Designing a minibinder against a DUF4871 domain-containing protein

The surface that the binder covers on this target, a DUF4871 domain-containing protein from Bacillales, consists mostly of strands and loops, with hydrophobic, polar and charged residues side by side. The binder has 87 residues. Every structure and every effect on binding described here comes from computer prediction, not measurement.

Target sequence: MRNFIGFMLLVLILAGCSNEATTISKGWSVTPTIDLKINNEKGEELSDKWIGETGRLAISNNPFIEGKAQKYMWLLWGNQNDLVGKSFKVIATSEKGEEKTVLSDRTLGGSNWGAQASLPSMITLPTLGLWKLDAFVENKLHGTIIVKVGL

Starting binder: MKLKEGLELYFKLKKKNPKIVLDFFELGNKLQVVLVIGKKQASLLLDADGYIANSSINGVNDEEKKEFKEQMKEIKKEYKKIIKKYR

Computed backbone of the complex, before any changes:
């Protein structure tokens, strides 16, 4: 489960390169929302929108605002024993080439919203535009989410 | 808006237990509470009516599990009082 990672890099590595631009610029599109469902303790169904792919990786659907630290929940699908208690890191890369480690030295927690592992986080992205968030578990790329930072 | 309710919950819990380590944030009309039990992170998701929609804690011993259950009960109780005030 979870192969968003290298979505941009695998395209580059597998390489149909465009002669006209860096191949990293191609394939930059905002990751779509998904609907996730959960039941409360009373058996009532709740739903909400998340950014990502069920069965791989998702982040809570909160706006990204330039230079503003905001809170986001991460959801990771996969074998629970390969995820829970494992190290988690996120490296953000802007479409303009800026790179920032936005989460490091974090440990994945347990299940949430049907995913096997989860992590609350605080993230700041410094500039407007598209940002690729590469999520690593035990230094192996787990998935990638592309978001738009606005005003 | 869950920010006001979350802040009030935070301060009420801190007043009762100044050593509690917790944070919270909004997920739509739901409140995500994160706390530290032992050295492990625990989470509790409360829906708009104050019912528990998710709880998780991993890698902890039986005493830490018991502490988490007790904290969940207290957090739920206080949150239900708070949201009732804002109806």
């Amino acid at each position: 489960m979870r192969n968003f990672i290298g979505f941009m890099l695998l395209v580059l590595i597998l390489a149909g390169c465009s002669n006209e631009a860096t191949t990293i610029s191609k394939g930059w599109s905002v990751t779509p929302t998904i609907d996730l469902k959960i039941n409360n303790e009373k058996g009532e169904e709740l739903s909400d929108k998340w950014i990502g792919e069920t069965g791989r990786l998702a982040i809570s659907n909160n706006p990204f605002i330039e230079g503003k630290a905001q809170k986001y929940m991460w959801l990771l699908w996969g074998n629970q024993n390969d995820l829970v208690g494992k190290s988690f890191k996120v490296i953000a890369t802007s479409e303009k080439g800026e790179e920032k480690t936005v989460l490091s030295d974090r440990t994945l927690g347990g299940s949430n919203w049907g995913a096997q592992a989860s992590l609350p986080s605080m993230i700041t992205l410094p500039t407007l535009g598209l940002w690729k968030l590469d999520a690593f578990v035990e230094n192996k790329l787990h998935g990638t989410i592309i978001v738009k930072v606005g005003l | 808006m869950k920010l006001k309710e979350g802040l009030e919950l935070y301060f009420k819990l801190k007043k009762k237990n100044p050593k509690i380590v917790l944070d919270f944030f909004e997920l739509g009309n739901k409140l995500q509470v994160v706390l530290v039990i032992g050295k492990k992170q625990a989470s509790l998701l409360l829906d708009a009516d104050g019912y528990i929609a998710n709880s998780s804690i991993n890698g902890v011993n039986d005493e830490e599990k018991k502490e988490f259950k007790e904290q969940m009960k207290e957090i739920k109780k206080e949150y239900k009082k708070i949201i009732k005030k804002y109806r």

Each step makes substitutions in the incumbent, the best binder so far, and is judged against it.

What happens with Phe25→Tyr and Asp47→Leu? Binder Phe25, on the first strand, rests against target Lys71, Tyr72, Met73 and Pro120, while loop residue Asp47 hydrogen-bonds to target Asn40. Computed binding falls sharply, and the variant cannot be placed reliably. The added hydroxyl may be hard to bury, or the hydrogen bond may be missed.

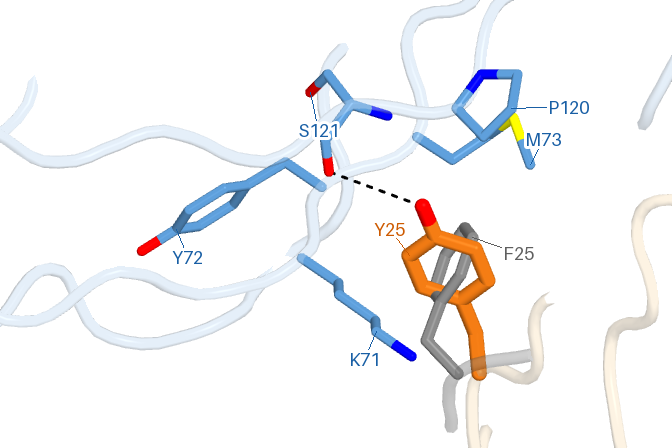
Phe25→Tyr beside target Lys71, Tyr72, Met73 and Pro120, with the old side chain gray, the new one orange and target residues blue. In every panel, a dashed line is a polar contact in that particular model; the discussion ignores those that don't recur across predictions.

How do Gly28→Asn and Leu45→Phe fare? Binder Gly28, in a loop, grazes target Asp48, and Leu45, on the third strand, meets target Trp113. The pair is predicted to destabilize the complex. Phe45 still meets that tryptophan and Asn28 finds no lasting partner, so the added bulk seems to buy nothing.

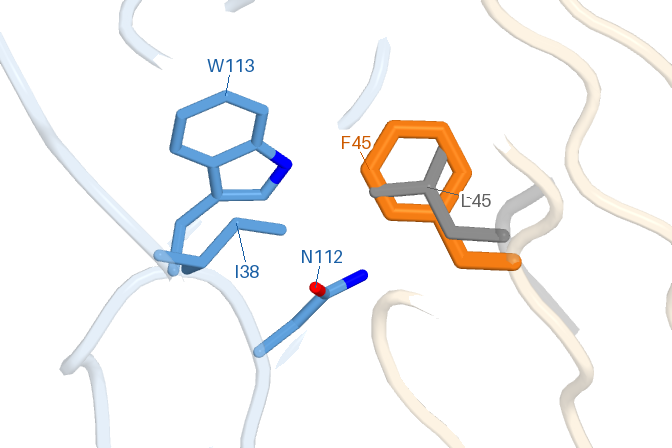
Leu45→Phe near target Ile38, Asn112 and Trp113.

What about Phe25→Met, Val33→Ala, Lys40→Ser and Gln41→Phe? Binder Phe25 covers the patch around target Met73, third-strand Gln41 touches target Pro120, and the other two make no steady contact. Computed binding goes down. Met25 keeps the same partners, while Phe41 shifts to target Gly109. Trimming Val33 might loosen the binder's fold, but the contacts single out no cause.

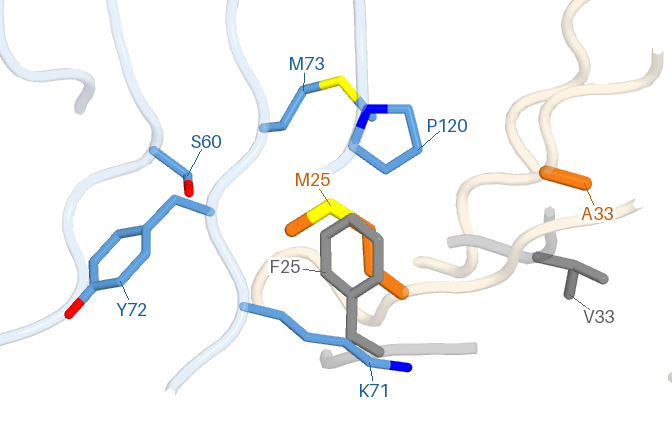
Phe25→Met and Val33→Ala, with target Lys71, Tyr72, Met73 and Pro120.

Where do Gln41→Asn, Leu45→Val, Asn54→Val and Ser56→Asp lead? Binder Gln41 and Leu45 touch target Pro120 and Trp113, respectively. On the fourth strand, Asn54 hydrogen-bonds to target Ser111 and Asn112, and Ser56 sits against target Gly110. The complex is predicted to be greatly destabilized, with no dependable arrangement. Valine cannot make asparagine's side-chain hydrogen bonds, which is one plausible cost.

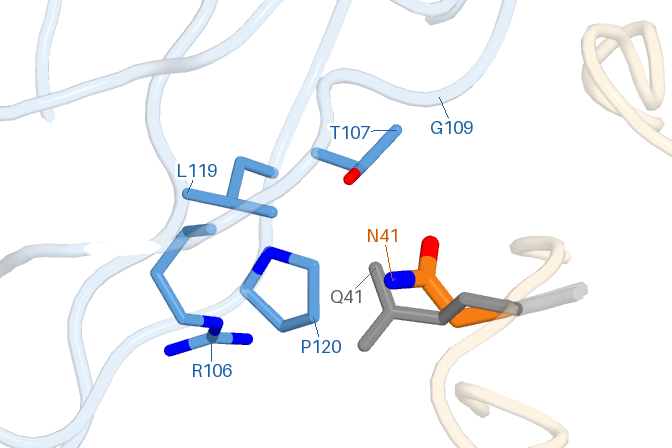
Gln41→Asn near target Gly109, Leu119 and Pro120.

And if the substitutions are Gln41→Ser and Asn54→Ser, at the binder's contacts with target Pro120 and the Ser111–Asn112 loop? Computed binding drops. Both serines only brush the target, and the hydrogen bonds from position 54 disappear. Serine is polar but probably too short here.

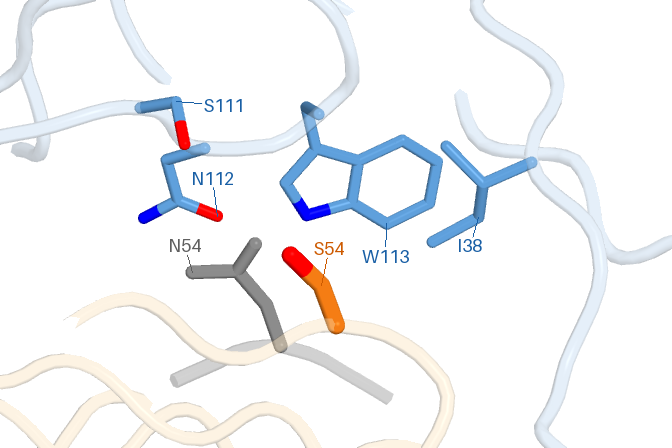
Asn54→Ser near target Ile38, Ser111, Asn112 and Trp113.

What follows from Phe25→Lys, Leu27→Trp, Gln32→Glu and Ile52→Val? Binder Phe25, first-strand Leu27 and second-strand Gln32 all reach target Met73, Leu27 only lightly. Gln32 also hydrogen-bonds to target Asn112, and the backbone of binder Ile52 bonds to target Glu41. Computed binding plunges, leaving the binder's position uncertain. New charges beside the greasy methionine may be responsible, as may the bulky tryptophan.

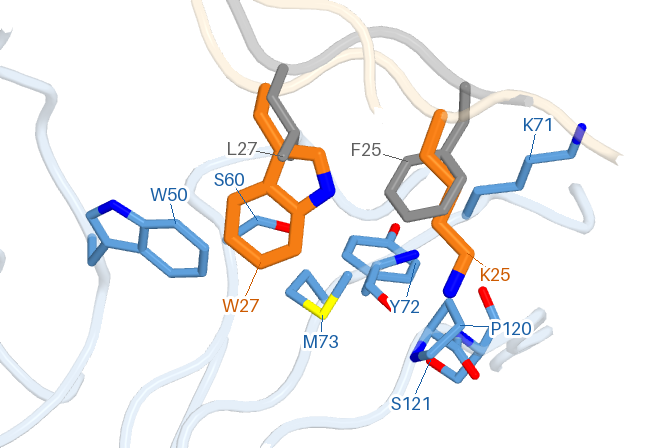
Leu27→Trp and Phe25→Lys laid onto the earlier design's pose, near target Trp50, Lys71 and Met73.

What do Phe25→Met and Leu27→Ile do? Binder Phe25 spans target Lys71, Tyr72, Met73 and Pro120, whereas Leu27 just skims target Asp48, Ser60 and Met73. Together they are predicted to stabilize the complex, and both enter the incumbent. Met25 keeps the patch, and Ile27 nestles against target Trp50 and Trp113. Isoleucine's branched shape suits strands and probably presents a better hydrophobic face to these rings.

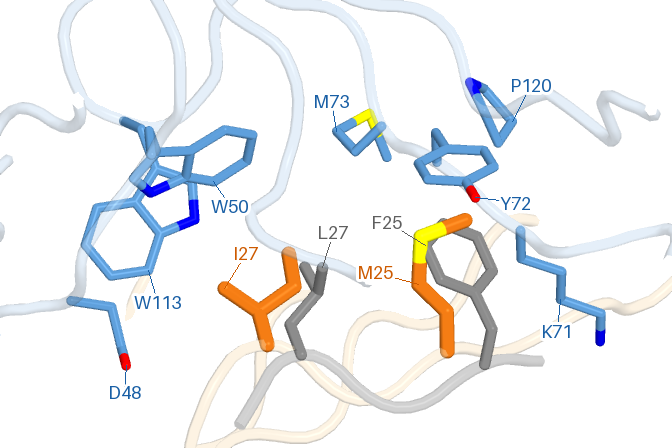
Phe25→Met and Leu27→Ile, with target Trp50, Met73, Trp113 and Pro120.

How does the new incumbent respond to Lys12→Ala and Met25→Leu? Binder Lys12, in the first helix, has no steady target partner, and Met25 covers the Met73 patch. Computed binding goes up, and both are carried forward. Leu25 holds target Lys71, Tyr72 and Met73 but releases Pro120, which binder Gln41 picks up, while Ile27 gains target Met73. Leucine may let its neighbors settle better, though alanine could also help by steadying the helix.

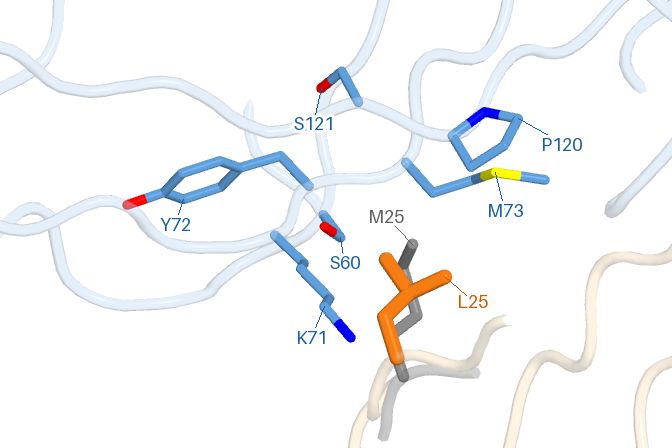
Met25→Leu beside target Lys71, Tyr72, Met73 and Pro120.

What comes of Leu25→Arg and Ser56→Ala? Binder Leu25 lies against target Lys71, Tyr72 and Met73, and Ser56 now hydrogen-bonds to the backbone of target Ser111. Strong destabilization is predicted, and no trustworthy placement emerges. Arginine could repel the target's lysine, and alanine has no hydroxyl to offer the loop.

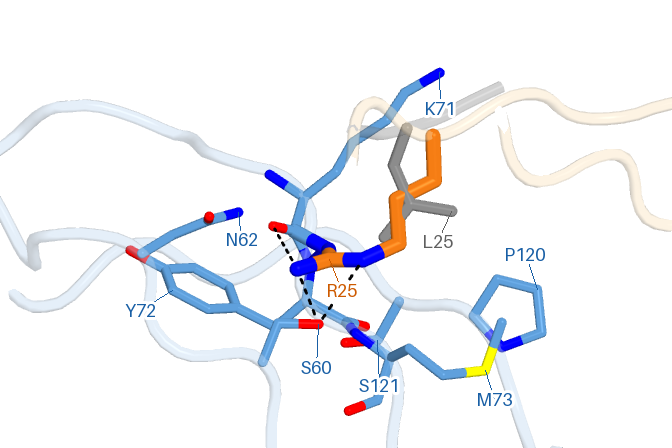
Leu25→Arg near target Lys71, Tyr72 and Met73.

What is the effect of Lys30→Asn and Ala53→Gln? Binder Lys30, on the second strand, lies across target Leu46 and Trp113, hydrogen-bonds to the Ser47 backbone and forms a salt bridge with Asp48. Binder Ala53 touches target Asn40. Computed binding goes far down. Gln53 adds contact with target Leu46, but Asn30 loses steady hold of the target, and binder Asn54 loses its bond to Ser111. Asparagine probably lacks the reach and charge needed at position 30.

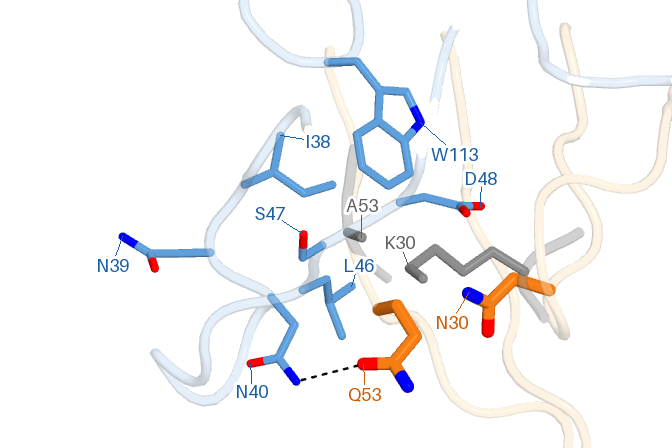
Ala53→Gln and Lys30→Asn, with target Asn40, Leu46, Asp48 and Trp113.

How about Phe24→Glu, Leu25→Asn, Ile27→Leu and Asp47→Asn? Binder Phe24 makes a backbone hydrogen bond to target Lys71, Leu25 and Ile27 cover target Met73 and its surroundings, and Asp47 bonds to target Asn40 near the like-charged Glu44. The set is predicted to destabilize the complex severely, with no convincing binding mode. A more polar first strand may cost more than any relief of charge repulsion returns.

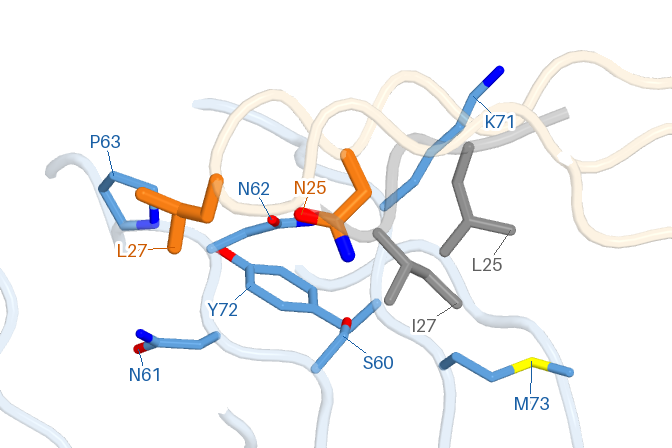
Ile27→Leu and Leu25→Asn laid onto the earlier design's pose, near target Ser60, Lys71 and Met73.

What results from Lys4→Ala, Leu25→Met, Glu26→Asp and Lys76→Arg? Binder Lys4 has no steady partner, Leu25 covers the Met73 patch, Glu26 grazes target Asn62, and Lys76, in the second helix, pairs with target Glu41. Computed binding declines steeply. Arg76 preserves the salt bridge, but Met25 only brushes target Lys71, and binder Ile27 loses Met73 and Trp113. Since methionine held this patch earlier, the accompanying changes may be helping to dislodge the strand.

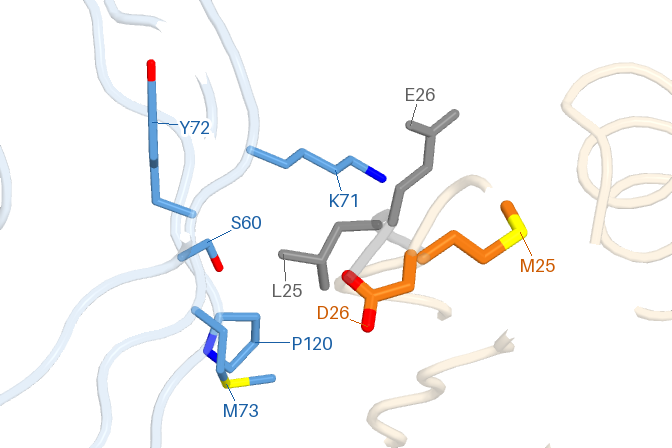
Leu25→Met and Glu26→Asp, with target Lys71, Tyr72 and Met73.

What do Phe24→Leu, Leu25→Phe, Lys30→Arg and Tyr51→Val bring? Binder Phe24 and Leu25 engage target Lys71, Lys30 pairs with target Asp48, and loop residue Tyr51 leans on target Glu41 and Lys42. A large destabilization is predicted. Leu24 and Val51 keep those contacts, but Phe25 touches target Lys71 and Pro120 without Tyr72 or Met73, and Arg30 forms no salt bridge. Keeping a charge apparently does not guarantee keeping its geometry.

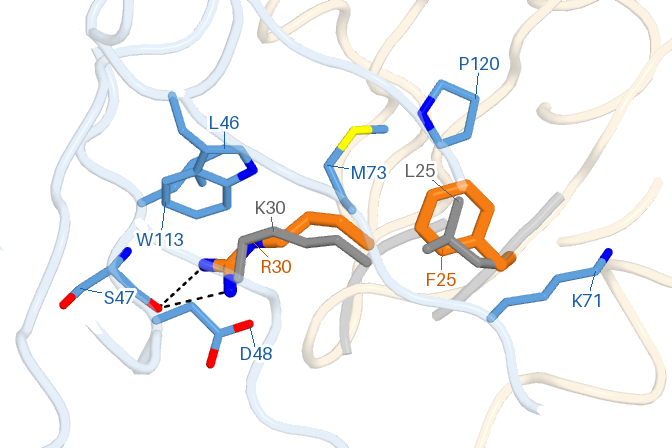
Lys30→Arg and Leu25→Phe, with target Asp48, Lys71, Met73 and Trp113.

Where do Ile27→Leu and Asn58→Asp leave the design? Binder Ile27 touches target Trp50, Met73 and Trp113, and loop residue Asn58 touches target Val84. Computed binding is much lower. Asp58 trades that contact for a hydrogen bond to the target's Ser111 backbone, and Leu27 retains only Trp50. Isoleucine's shape seems to matter, though the new charge may share the blame.

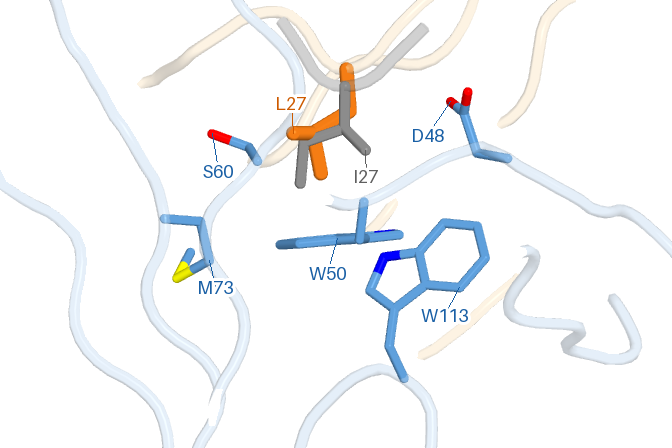
Ile27→Leu near target Trp50, Met73 and Trp113.

What happens when Ile27→Gln accompanies Tyr51→Glu? Binder Ile27 meets the target's two tryptophans and Met73, while Tyr51 lies on target Glu41 and Lys42. The prediction is a less stable complex. Gln27 keeps the tryptophans but loses Met73. Glu51 gains a salt bridge with target Lys42, which perhaps fails to offset a polar amide in a hydrophobic spot and an acid near target Glu41.

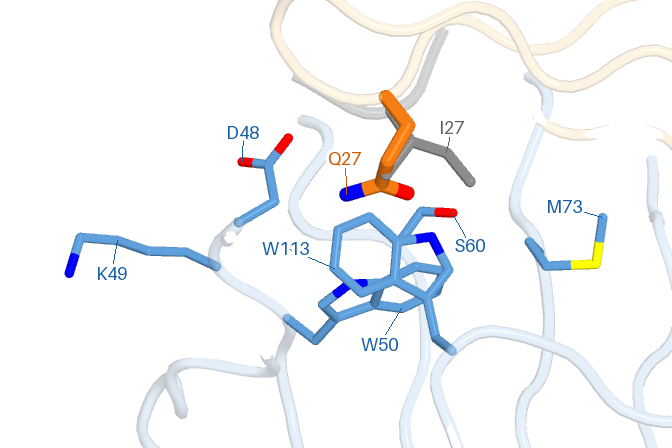
Ile27→Gln near target Trp50, Met73 and Trp113.

How do Asn17→Tyr, Val34→Ser, Gln41→Phe and Ser43→Asn play out? Binder Asn17 has no steady partner, Val34 and Gln41 touch target Pro120, and third-strand Ser43 skims target Asn112. Computed binding rises, and all four join the incumbent. Phe41 covers target Gly109, Leu119 and Pro120, while Asn43 hydrogen-bonds to target Ser118 and the Gly110 backbone. Tyr17 stays clear and Ser34 makes only light contact. Phe41 also appeared in a losing step, so its value may depend on context, perhaps on room left by the smaller Ser34.

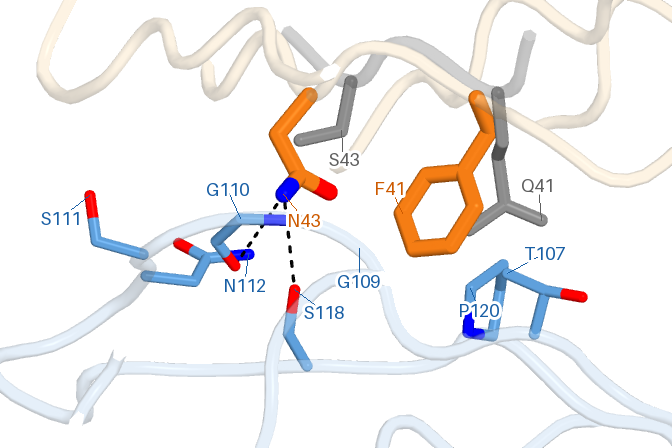
Gln41→Phe and Ser43→Asn, with target Gly109, Gly110, Ser118 and Pro120.

What about Ala53→Met and Lys76→Met? Binder Ala53 sits against target Asn40, and Lys76 forms the salt bridge with target Glu41. The pair is predicted to destabilize the complex heavily, and the binder finds no reliable seat. Methionine cannot pair with the acid, and it may crowd position 53.

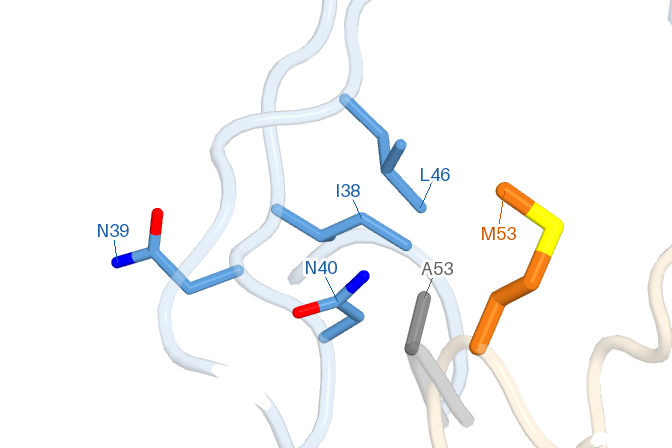
Ala53→Met near target Ile38, Asn40 and Leu46.

The best design overall therefore carries Lys12→Ala, Asn17→Tyr, Phe25→Leu, Leu27→Ile, Val34→Ser, Gln41→Phe and Ser43→Asn. Its computed binding is far above that of the start, and its interface is predicted with confidence.

Final binder: MKLKEGLELYFALKKKYPKIVLDFLEIGNKLQVSLVIGKKFANLLLDADGYIANSSINGVNDEEKKEFKEQMKEIKKEYKKIIKKYR

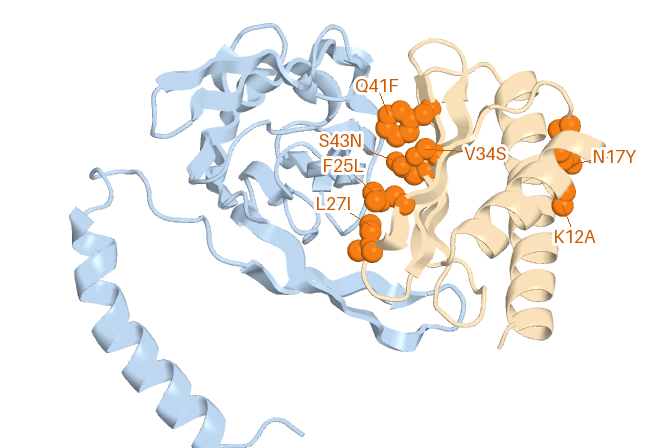
The whole final complex, with the target pale blue, the binder pale orange and side chains that differ from the start as orange spheres.

For this target, the predictions favor aliphatic side chains on the binder's first strand: leucine at 25 against target Lys71, Tyr72 and Met73, and isoleucine at 27 against target Trp50 and Trp113. They favor phenylalanine at 41 over target Pro120, in company with Ser34 and Asn43. The binder's Asn43, Asn54 and Ser56 supply neutral hydrogen-bonding groups to the target loop from Gly110 to Asn112, and its Lys30 and Lys76 supply positive charge to target Asp48 and Glu41.

The predictions disfavor polar or charged residues at binder positions 25 and 27, leucine at 27, bulk at 53, loss of the amide at 54 and replacement of Lys30. Because every step combines substitutions, each of these preferences remains an inference.